Client: Which surface of the target does this nanobody cover? The target is single-stranded DNA-binding protein from Pseudomonadota.

Target sequence: MALTSLIQVLKVNEKRSGSKDGRAWEMQDAECVLLNDDGEMEQVGVLQLPKALMGDAAPVPGIYMGAFALQAGMRDRRINAILTALTPYTRGKAGPAAGASAAPKV

Starting nanobody: QVQLQESGGGLVQPGGSLRLSCAASGSLSDYHIVGWYRQAPGKQREPVAISAGDDQTLYAEPVKGRFTISRDNAQNKVYLQMNSLKPEDTAVYYCWLLPRDSSDESWGQGTQVTVSS

Backbone model:
Amino acid sequence: MALTSLIQVLKVNEKRSGSKDGRAWEMQDAECVLLNDDGEMEQVGVLQLPKALMGDAAPVPGIYMGAFALQAGMRDRRINAILTALTPYTRGKAGPAAGASAAPKV
Amino acid sequence: QVQLQESGGGLVQPGGSLRLSCAASGSLSDYHIVGWYRQAPGKQREPVAISAGDDQTLYAEPVKGRFTISRDNAQNKVYLQMNSLKPEDTAVYYCWLLPRDSSDESWGQGTQVTVSS
């Protein structure tokens, strides 16, 4: 199941990387604004980028429709929203964000 | 670490205006995100206005159309012009900055704005 929300990416922080127990790891996050359906600021936060959106694939600053997956944690079974995609969103012709993707055509 | 110092707060009547100023101790650039938060008594600190470079300016709904954030990178200053002030704008206002190379935000000490007859 995919959930969507309007996100403004303000900047992408430097990617960090290292090695633990012989395994490479990397992390990169972005400073973002959660926007309401009218494109107005509700909250400022930090969004962890999935590996597919790190490094050279990282988003430029701008407005996006963010897609999220619900996932349960392996150990604590807590359900979290995890970013899966960012799709550029056209400013000035604000449509609904939308997880409601109630477009009849599907 | 950038240090921030606000000024320009005070007591003003409803409908009045104030201009807040924030001096930054380090160089500002378009990669720095700057903004203003406010905290009214008994409430959580909330974002009011954010500037993330030339064309990315965001406002919270209650202040849109009345407040204007601006920045002067050459002078290392951030401003908040507050017009048409209302009693519900009464709060401590904080300058806020995210540096270009980290998520370590910096906060000013805050400046009190009181809107009262």

Consultant: It lies across several strands and their adjoining loops. The target's Leu10, Val33, Met41 and Val44 form a hydrophobic patch, bordered by its polar Gln8, Lys11, Asn13, Glu31 and Glu40. Numbering is sequential along each chain, with no antibody scheme. All structures and shifts in binding here are computed, not measured.

Client: Does Pro99Ala in the binder compromise binding relative to the starting design?

Consultant: Yes, it is predicted to. Pro99, in CDR3, makes a backbone hydrogen bond to the target's Lys11, and the mutant has no reliable bound pose. Alanine could make that bond too, so the ring may matter for shaping the loop. The starting design remains the parent, the best design so far.

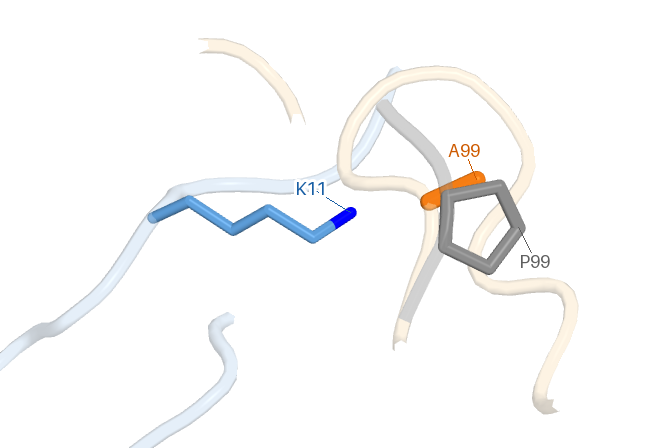
Pro99Ala overlaid on the parent's pose, with the old side chain gray, the new one orange and the target's Lys11 blue. These views use one predicted model apiece and draw its polar contacts as dashes; only those that persist from model to model count as bonds in the text.

Client: If the parent acquires Arg100Asp, which way does binding move?

Consultant: Probably nowhere; the prediction stays flat. Either side chain at this CDR3 position only grazes the target's Lys11, which may be why reversing the charge achieves so little. The binder's Ser102 loses its backbone hydrogen bond to that lysine. The change is not kept.

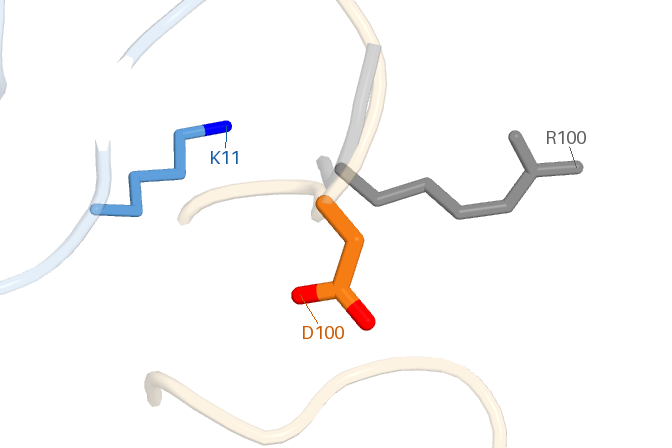
Arg100Asp beside the target's Lys11.

Client: Is the Ile50Met mutant a stronger or a weaker candidate?

Consultant: Weaker, by prediction. Ile50, in CDR2, rests against the target's Met41 and Val44, while the mutant cannot be placed with confidence. Methionine is also hydrophobic, so I infer that the patch prefers isoleucine's compact, branched shape.

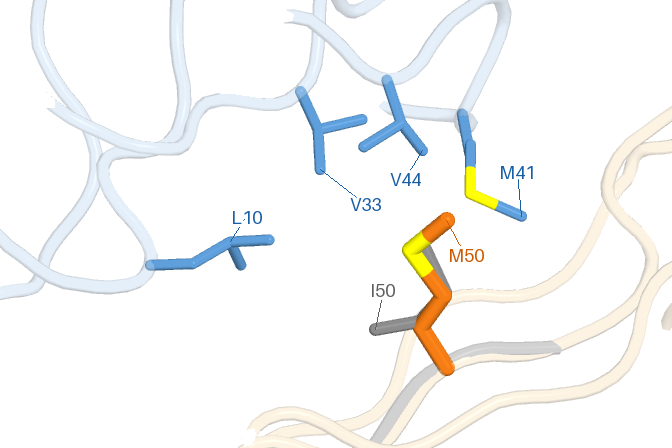
Ile50Met overlaid on the parent's pose, among the target's Leu10, Val33, Met41 and Val44.

Client: Does Ile50Tyr/Asp101Thr/Ser102Gly weaken or strengthen the grip?

Consultant: It weakens the modelled grip. In the parent, Ile50 sits on the hydrophobic patch, while in CDR3 Asp101 brushes the target's Lys11 and the Ser102 backbone bonds to it. No dependable pose emerges for the mutant. Tyrosine may crowd the patch or glycine loosen the loop, but the effects cannot be separated.

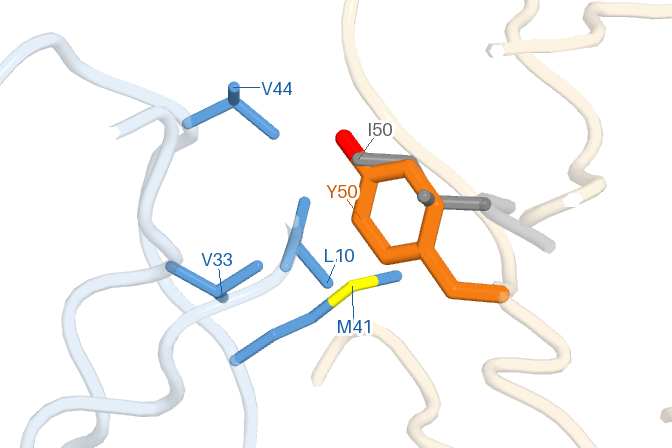
Ile50Tyr with the target's Leu10, Val33, Met41 and Val44.

Client: What do you expect Ile33Ala/Ala52Ser/Tyr59Asp to do to binding, if anything?

Consultant: I expect it to weaken binding. Ile33, in CDR1, lies against the target's Leu10 and Lys11. In CDR2, Ala52 skims the target's Leu10, and Tyr59 its Met41. The mutant has no convincing pose. Lost hydrophobic surface is a plausible cause, though no single change can be blamed.

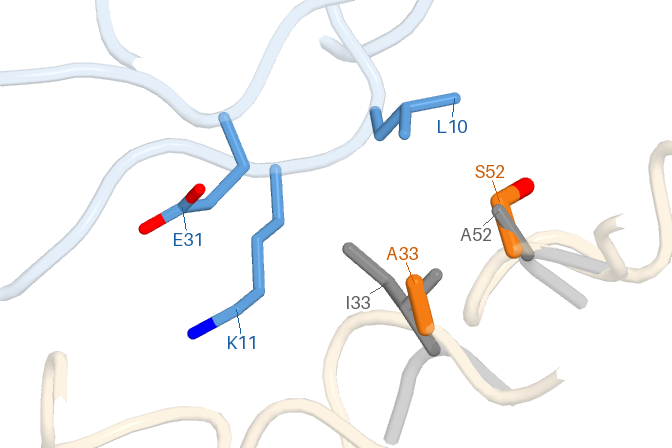
Ile33Ala/Ala52Ser overlaid on the parent's pose, near the target's Leu10, Lys11 and Glu31.

Client: Does Ile33Tyr compromise binding?

Consultant: Yes, according to the prediction. Isoleucine's fit against the target's Leu10 and Lys11 gives way to an uncertain pose. The site may suit a medium aliphatic side chain, which would also fit the result that includes alanine here.

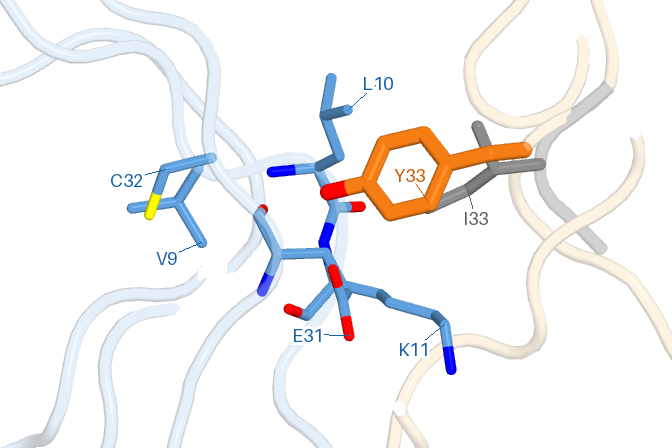
Ile33Tyr overlaid on the parent's pose, near the target's Leu10, Lys11 and Glu31.

Client: With Asp101Ile in the parent, which direction does binding take?

Consultant: Downward, the prediction suggests. Asp101 has only marginal contact with the target's Lys11, yet the mutant lacks a trustworthy pose. The contacts don't explain this, though a negative charge near the lysine may help.

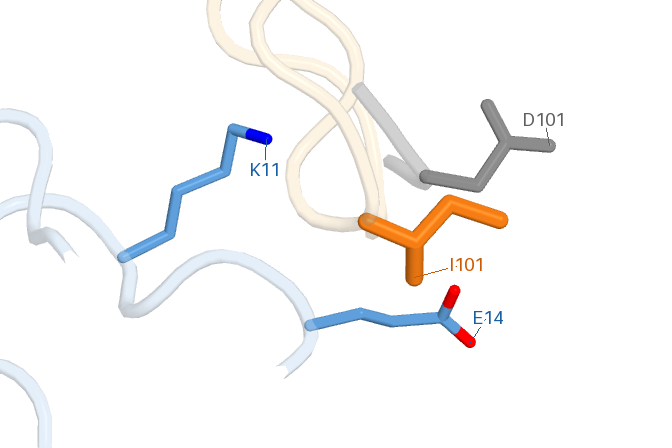
Asp101Ile overlaid on the parent's pose, with the target's Lys11 and Glu14.

Client: Would His32Asp make a stronger or a weaker candidate?

Consultant: Stronger, it seems from the prediction. Neither histidine nor aspartate at this CDR1 position holds a steady contact with the target, so no direct interaction accounts for the gain. Longer-range attraction to the target's Lys11 is one possibility. This mutant becomes the parent.

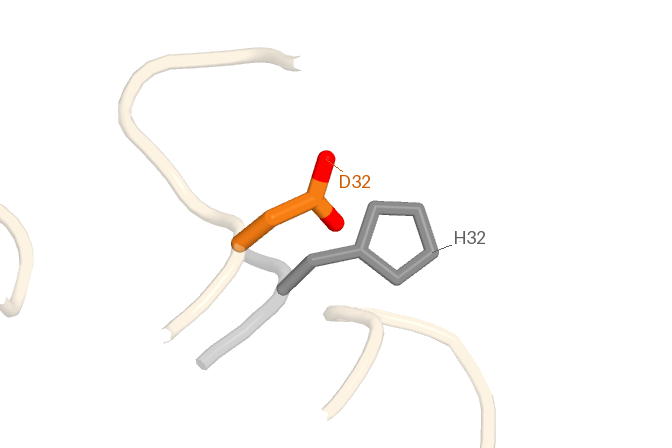
His32Asp, with no target residue close enough to be drawn.

Client: Does Leu98Lys tighten or loosen this parent's hold?

Consultant: It is predicted to loosen it. Leu98, in CDR3, nestles against the target's Lys11 and Glu31, and the mutant's placement is unresolved. Those charged residues have hydrocarbon stems, which leucine may cover better than lysine does.

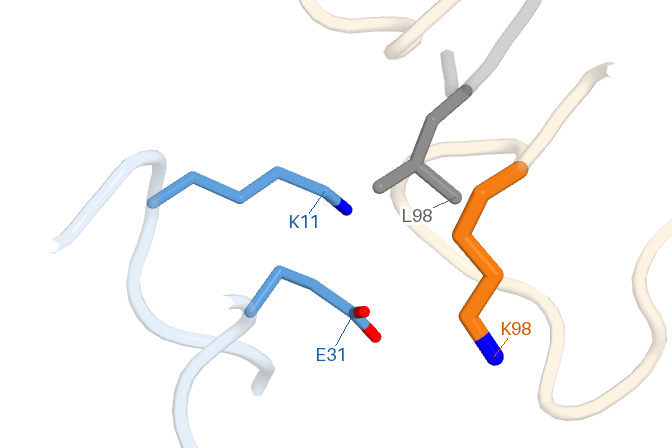
Leu98Lys beside the target's Lys11 and Glu31.

Client: What should Asp55Gly/Leu58Ser/Tyr59Phe do to the strength of binding?

Consultant: Probably raise it, as modelled. All three are in CDR2, where position 55 has no lasting contact before or after. Leu58 leans on the target's Gln8, Val33 and Met41; serine stays against Met41 and hydrogen-bonds to Gln8, a suitable partner for a small polar group. Position 59 keeps a backbone-to-backbone bond with the target's Met41. Elsewhere, the binder's Asp54 meets the target's Pro61, and the binder's Gln56 loses its bond to Gln8. The gain belongs to the set, and all three changes carry forward.

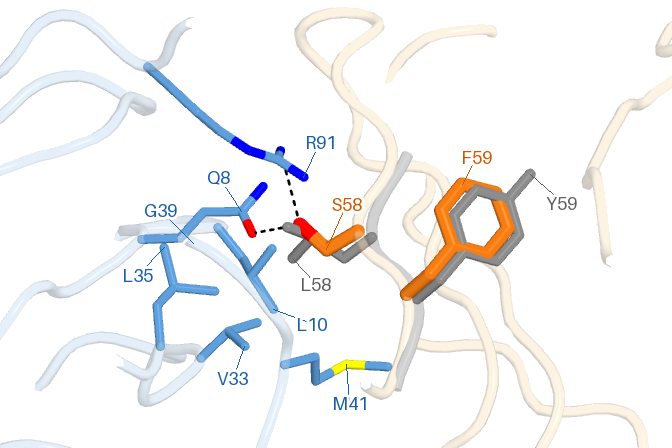
Leu58Ser/Tyr59Phe with target residues including Gln8, Val33 and Met41.

Client: Does Leu98Lys compromise binding relative to this new parent?

Consultant: Yes, and the predicted loss is large. Leucine again lies against the target's Lys11 and Glu31, and lysine leaves no credible pose. The altered CDR2 apparently cannot compensate.

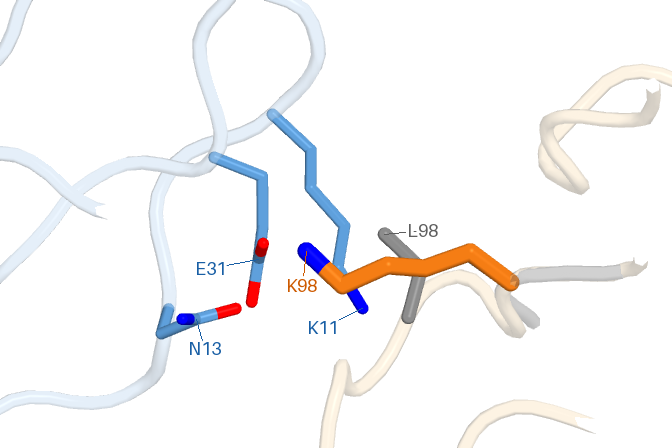
Leu98Lys overlaid on the parent's pose, with the target's Lys11, Asn13 and Glu31.

Client: Suppose the parent acquires Ala52Lys/Ser58Asn/Leu98Asp. Where does binding go?

Consultant: Sharply downward, in the prediction. The parent's Ala52 just reaches the target's Gln8 and Leu10, its Ser58 bonds to that glutamine, and its Leu98 covers the target's Lys11 and Glu31. The mutant cannot be reliably positioned. Aspartate could repel Glu31, or the larger CDR2 residues could crowd Gln8, but neither explanation is isolated.

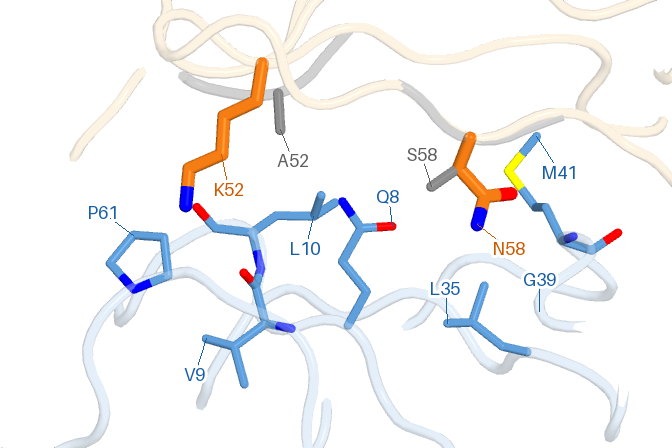
Ala52Lys/Ser58Asn overlaid on the parent's pose, near the target's Gln8, Leu10 and Met41.

Client: Is Ala52Asn alone a stronger or a weaker candidate?

Consultant: Weaker, as computed. Alanine lightly touches the target's Gln8 and Leu10, whereas asparagine brushes only Gln8, and the binder's Asp54 leaves the target's Pro61. A larger polar group seems poorly suited to this spot beside a leucine.

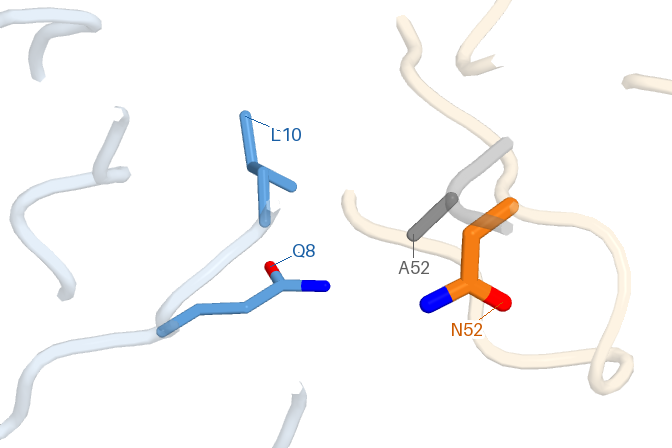
Ala52Asn beside the target's Gln8 and Leu10.

Client: Does Gly53Glu weaken or strengthen the grip?

Consultant: It strengthens the predicted grip. This CDR2 position makes no steady contact with either residue, but others shift. The binder's Asp32 gains a salt bridge to the target's Lys11, its Ile50 reaches the target's Leu10, and its Gln56 regains the bond to the target's Gln8. Its Asp54 gives up the target's Pro61. Replacing a flexible glycine may settle the loop and reseat the binder. This is the new parent.

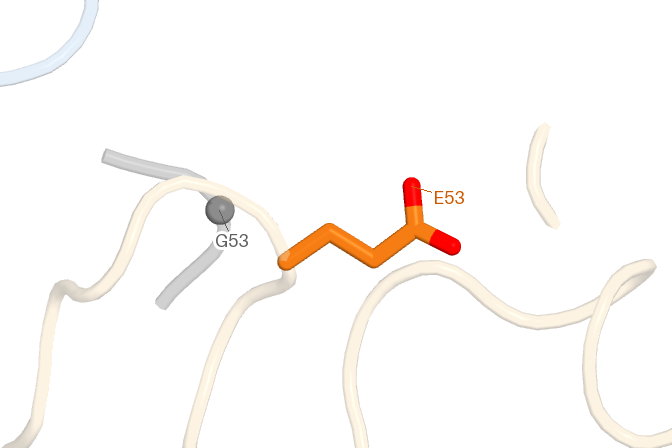
Gly53Glu, with no target residue near enough to be shown.

Client: What effect, if any, do you expect from Ala52Pro?

Consultant: I expect weaker binding. Ala52 has no stable contact in this parent, and proline adds packing against the target's Leu10. However, the binder's Gln56 loses its bond to that leucine's backbone and now bonds to the target's Gln8 through its own backbone instead. The binder's Ser58 also loses a contact with the target's Val33. Proline may distort the loop at a cost that exceeds the added packing.

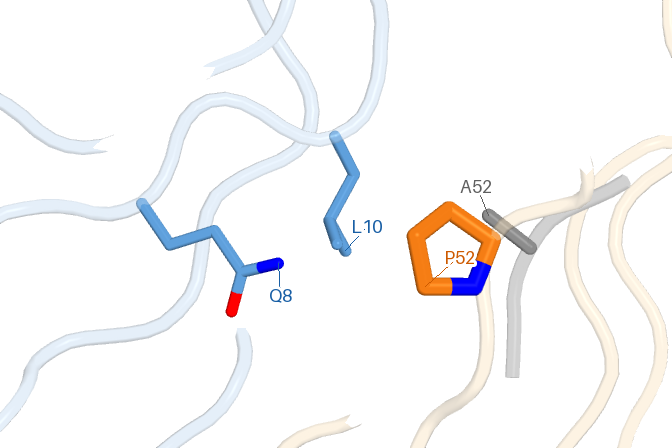
Ala52Pro beside the target's Gln8 and Leu10.

Client: Does the reversion Phe59Tyr compromise binding?

Consultant: Yes, heavily, by prediction. Both residues pair their backbone with the target's Met41. With tyrosine, though, the binder's Glu61 sits close to the like-charged Glu40 of the target, and the binder's Gln56 loses its bond to the target's Leu10 backbone. The hydroxyl seems to act indirectly, and this single change supports phenylalanine in the present parent.

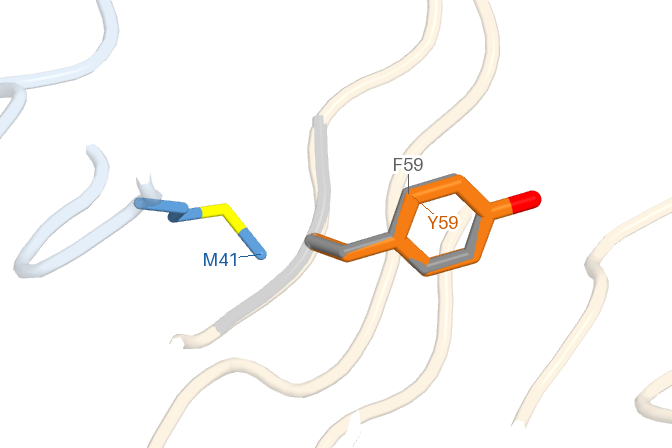
Phe59Tyr beside the target's Met41.

Client: If this parent, carrying Glu53, acquires Leu98Lys, which way does binding move?

Consultant: Most likely downward, as modelled. Lysine keeps leucine's packing against the target's Glu31 and adds a salt bridge to it. The binder's Ile33 and Ala52 also gain contacts with the target's Glu31 and Leu10, respectively. But the binder's Ser103 loses its hydrogen bonds to the target's Asn13 and Glu31, and the binder's Trp96 leaves the target's Val44. The salt bridge apparently does not repay the disturbance to CDR3.

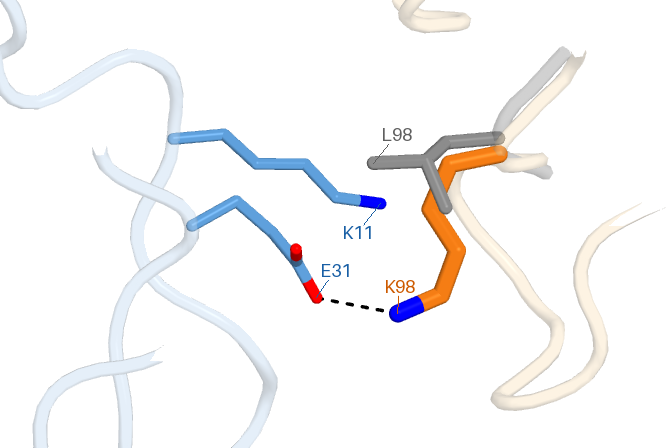
Leu98Lys with the target's Lys11 and Glu31.

Client: Would Gln56Arg be a stronger or a weaker candidate?

Consultant: Far weaker, the prediction indicates. Gln56, in CDR2, hydrogen-bonds to the target's Gln8 and the backbone of its Val9 and Leu10, while resting on that leucine. Arginine instead lies against the target's Ile63, near the like charge of its Arg91. The binder's Asp32 loses its salt bridge, and its Ser58 leaves the target's Val33. An amide both donates and accepts hydrogen bonds, which probably suits this strand better than arginine, a donor only.

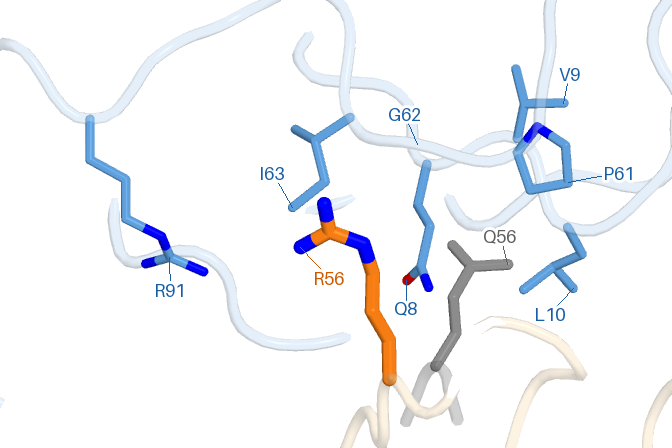
Gln56Arg with target residues including Gln8, Val9, Leu10, Ile63 and Arg91.

Client: Does Asp32Leu weaken or strengthen the hold?

Consultant: It greatly weakens the computed hold. Asp32 now lies against the target's Lys11 and forms a salt bridge with it; with leucine, no pose is dependable. Since aspartate also outperforms histidine, negative charge is probably what helps here.

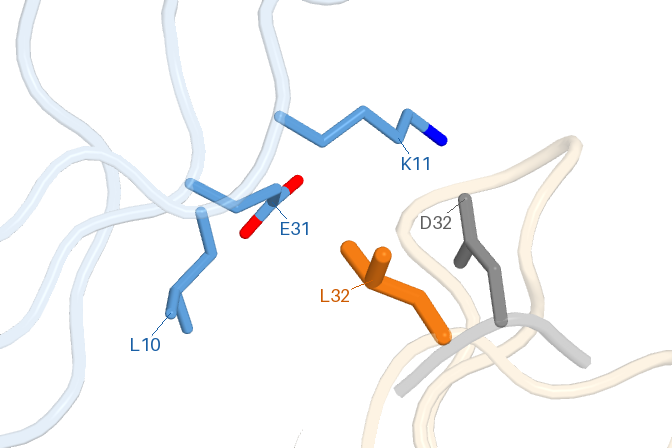
Asp32Leu overlaid on the parent's pose, near the target's Leu10, Lys11 and Glu31.

Client: Which design is best overall?

Consultant: The one carrying His32Asp/Gly53Glu/Asp55Gly/Leu58Ser/Tyr59Phe. It is predicted to bind far better than the start, with moderate confidence in its interface.

Final sequence: QVQLQESGGGLVQPGGSLRLSCAASGSLSDYDIVGWYRQAPGKQREPVAISAEDGQTSFAEPVKGRFTISRDNAQNKVYLQMNSLKPEDTAVYYCWLLPRDSSDESWGQGTQVTVSS

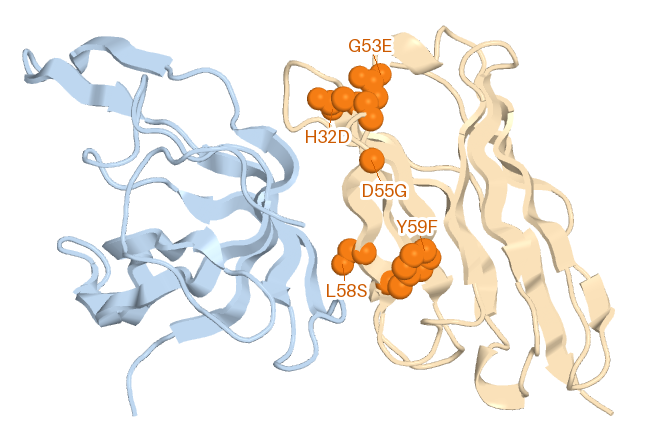
The whole final complex, with the target pale blue, the binder pale orange and the side chains that differ from the start as orange spheres.

Client: What does this target want from a binder?

Consultant: The predictions favor a hydrophobic center with matched polar edges. The binder's branched Ile33 and Ile50, with its Pro47 and Trp96, cover the target's Leu10, Met41 and Val44. In CDR2, the Gln56 amide bonds to the target's strand from Gln8 to Leu10, a small polar Ser58 also bonds to that Gln8, and Phe59 pairs its backbone with the target's Met41. Around the target's Lys11, Asn13 and Glu31, the favored binder has an acidic Asp32, an aliphatic Leu98, a rigid Pro99 and a hydrogen-bonding Ser103. Its Glu53 appears to help indirectly.

They disfavor replacing either isoleucine, enlarging Ala52, or giving the binder leucine at 32, arginine at 56, tyrosine at 59, a charge at 98 or isoleucine at 101. They also argue against adding a contact at the expense of the hydrogen bonds around it.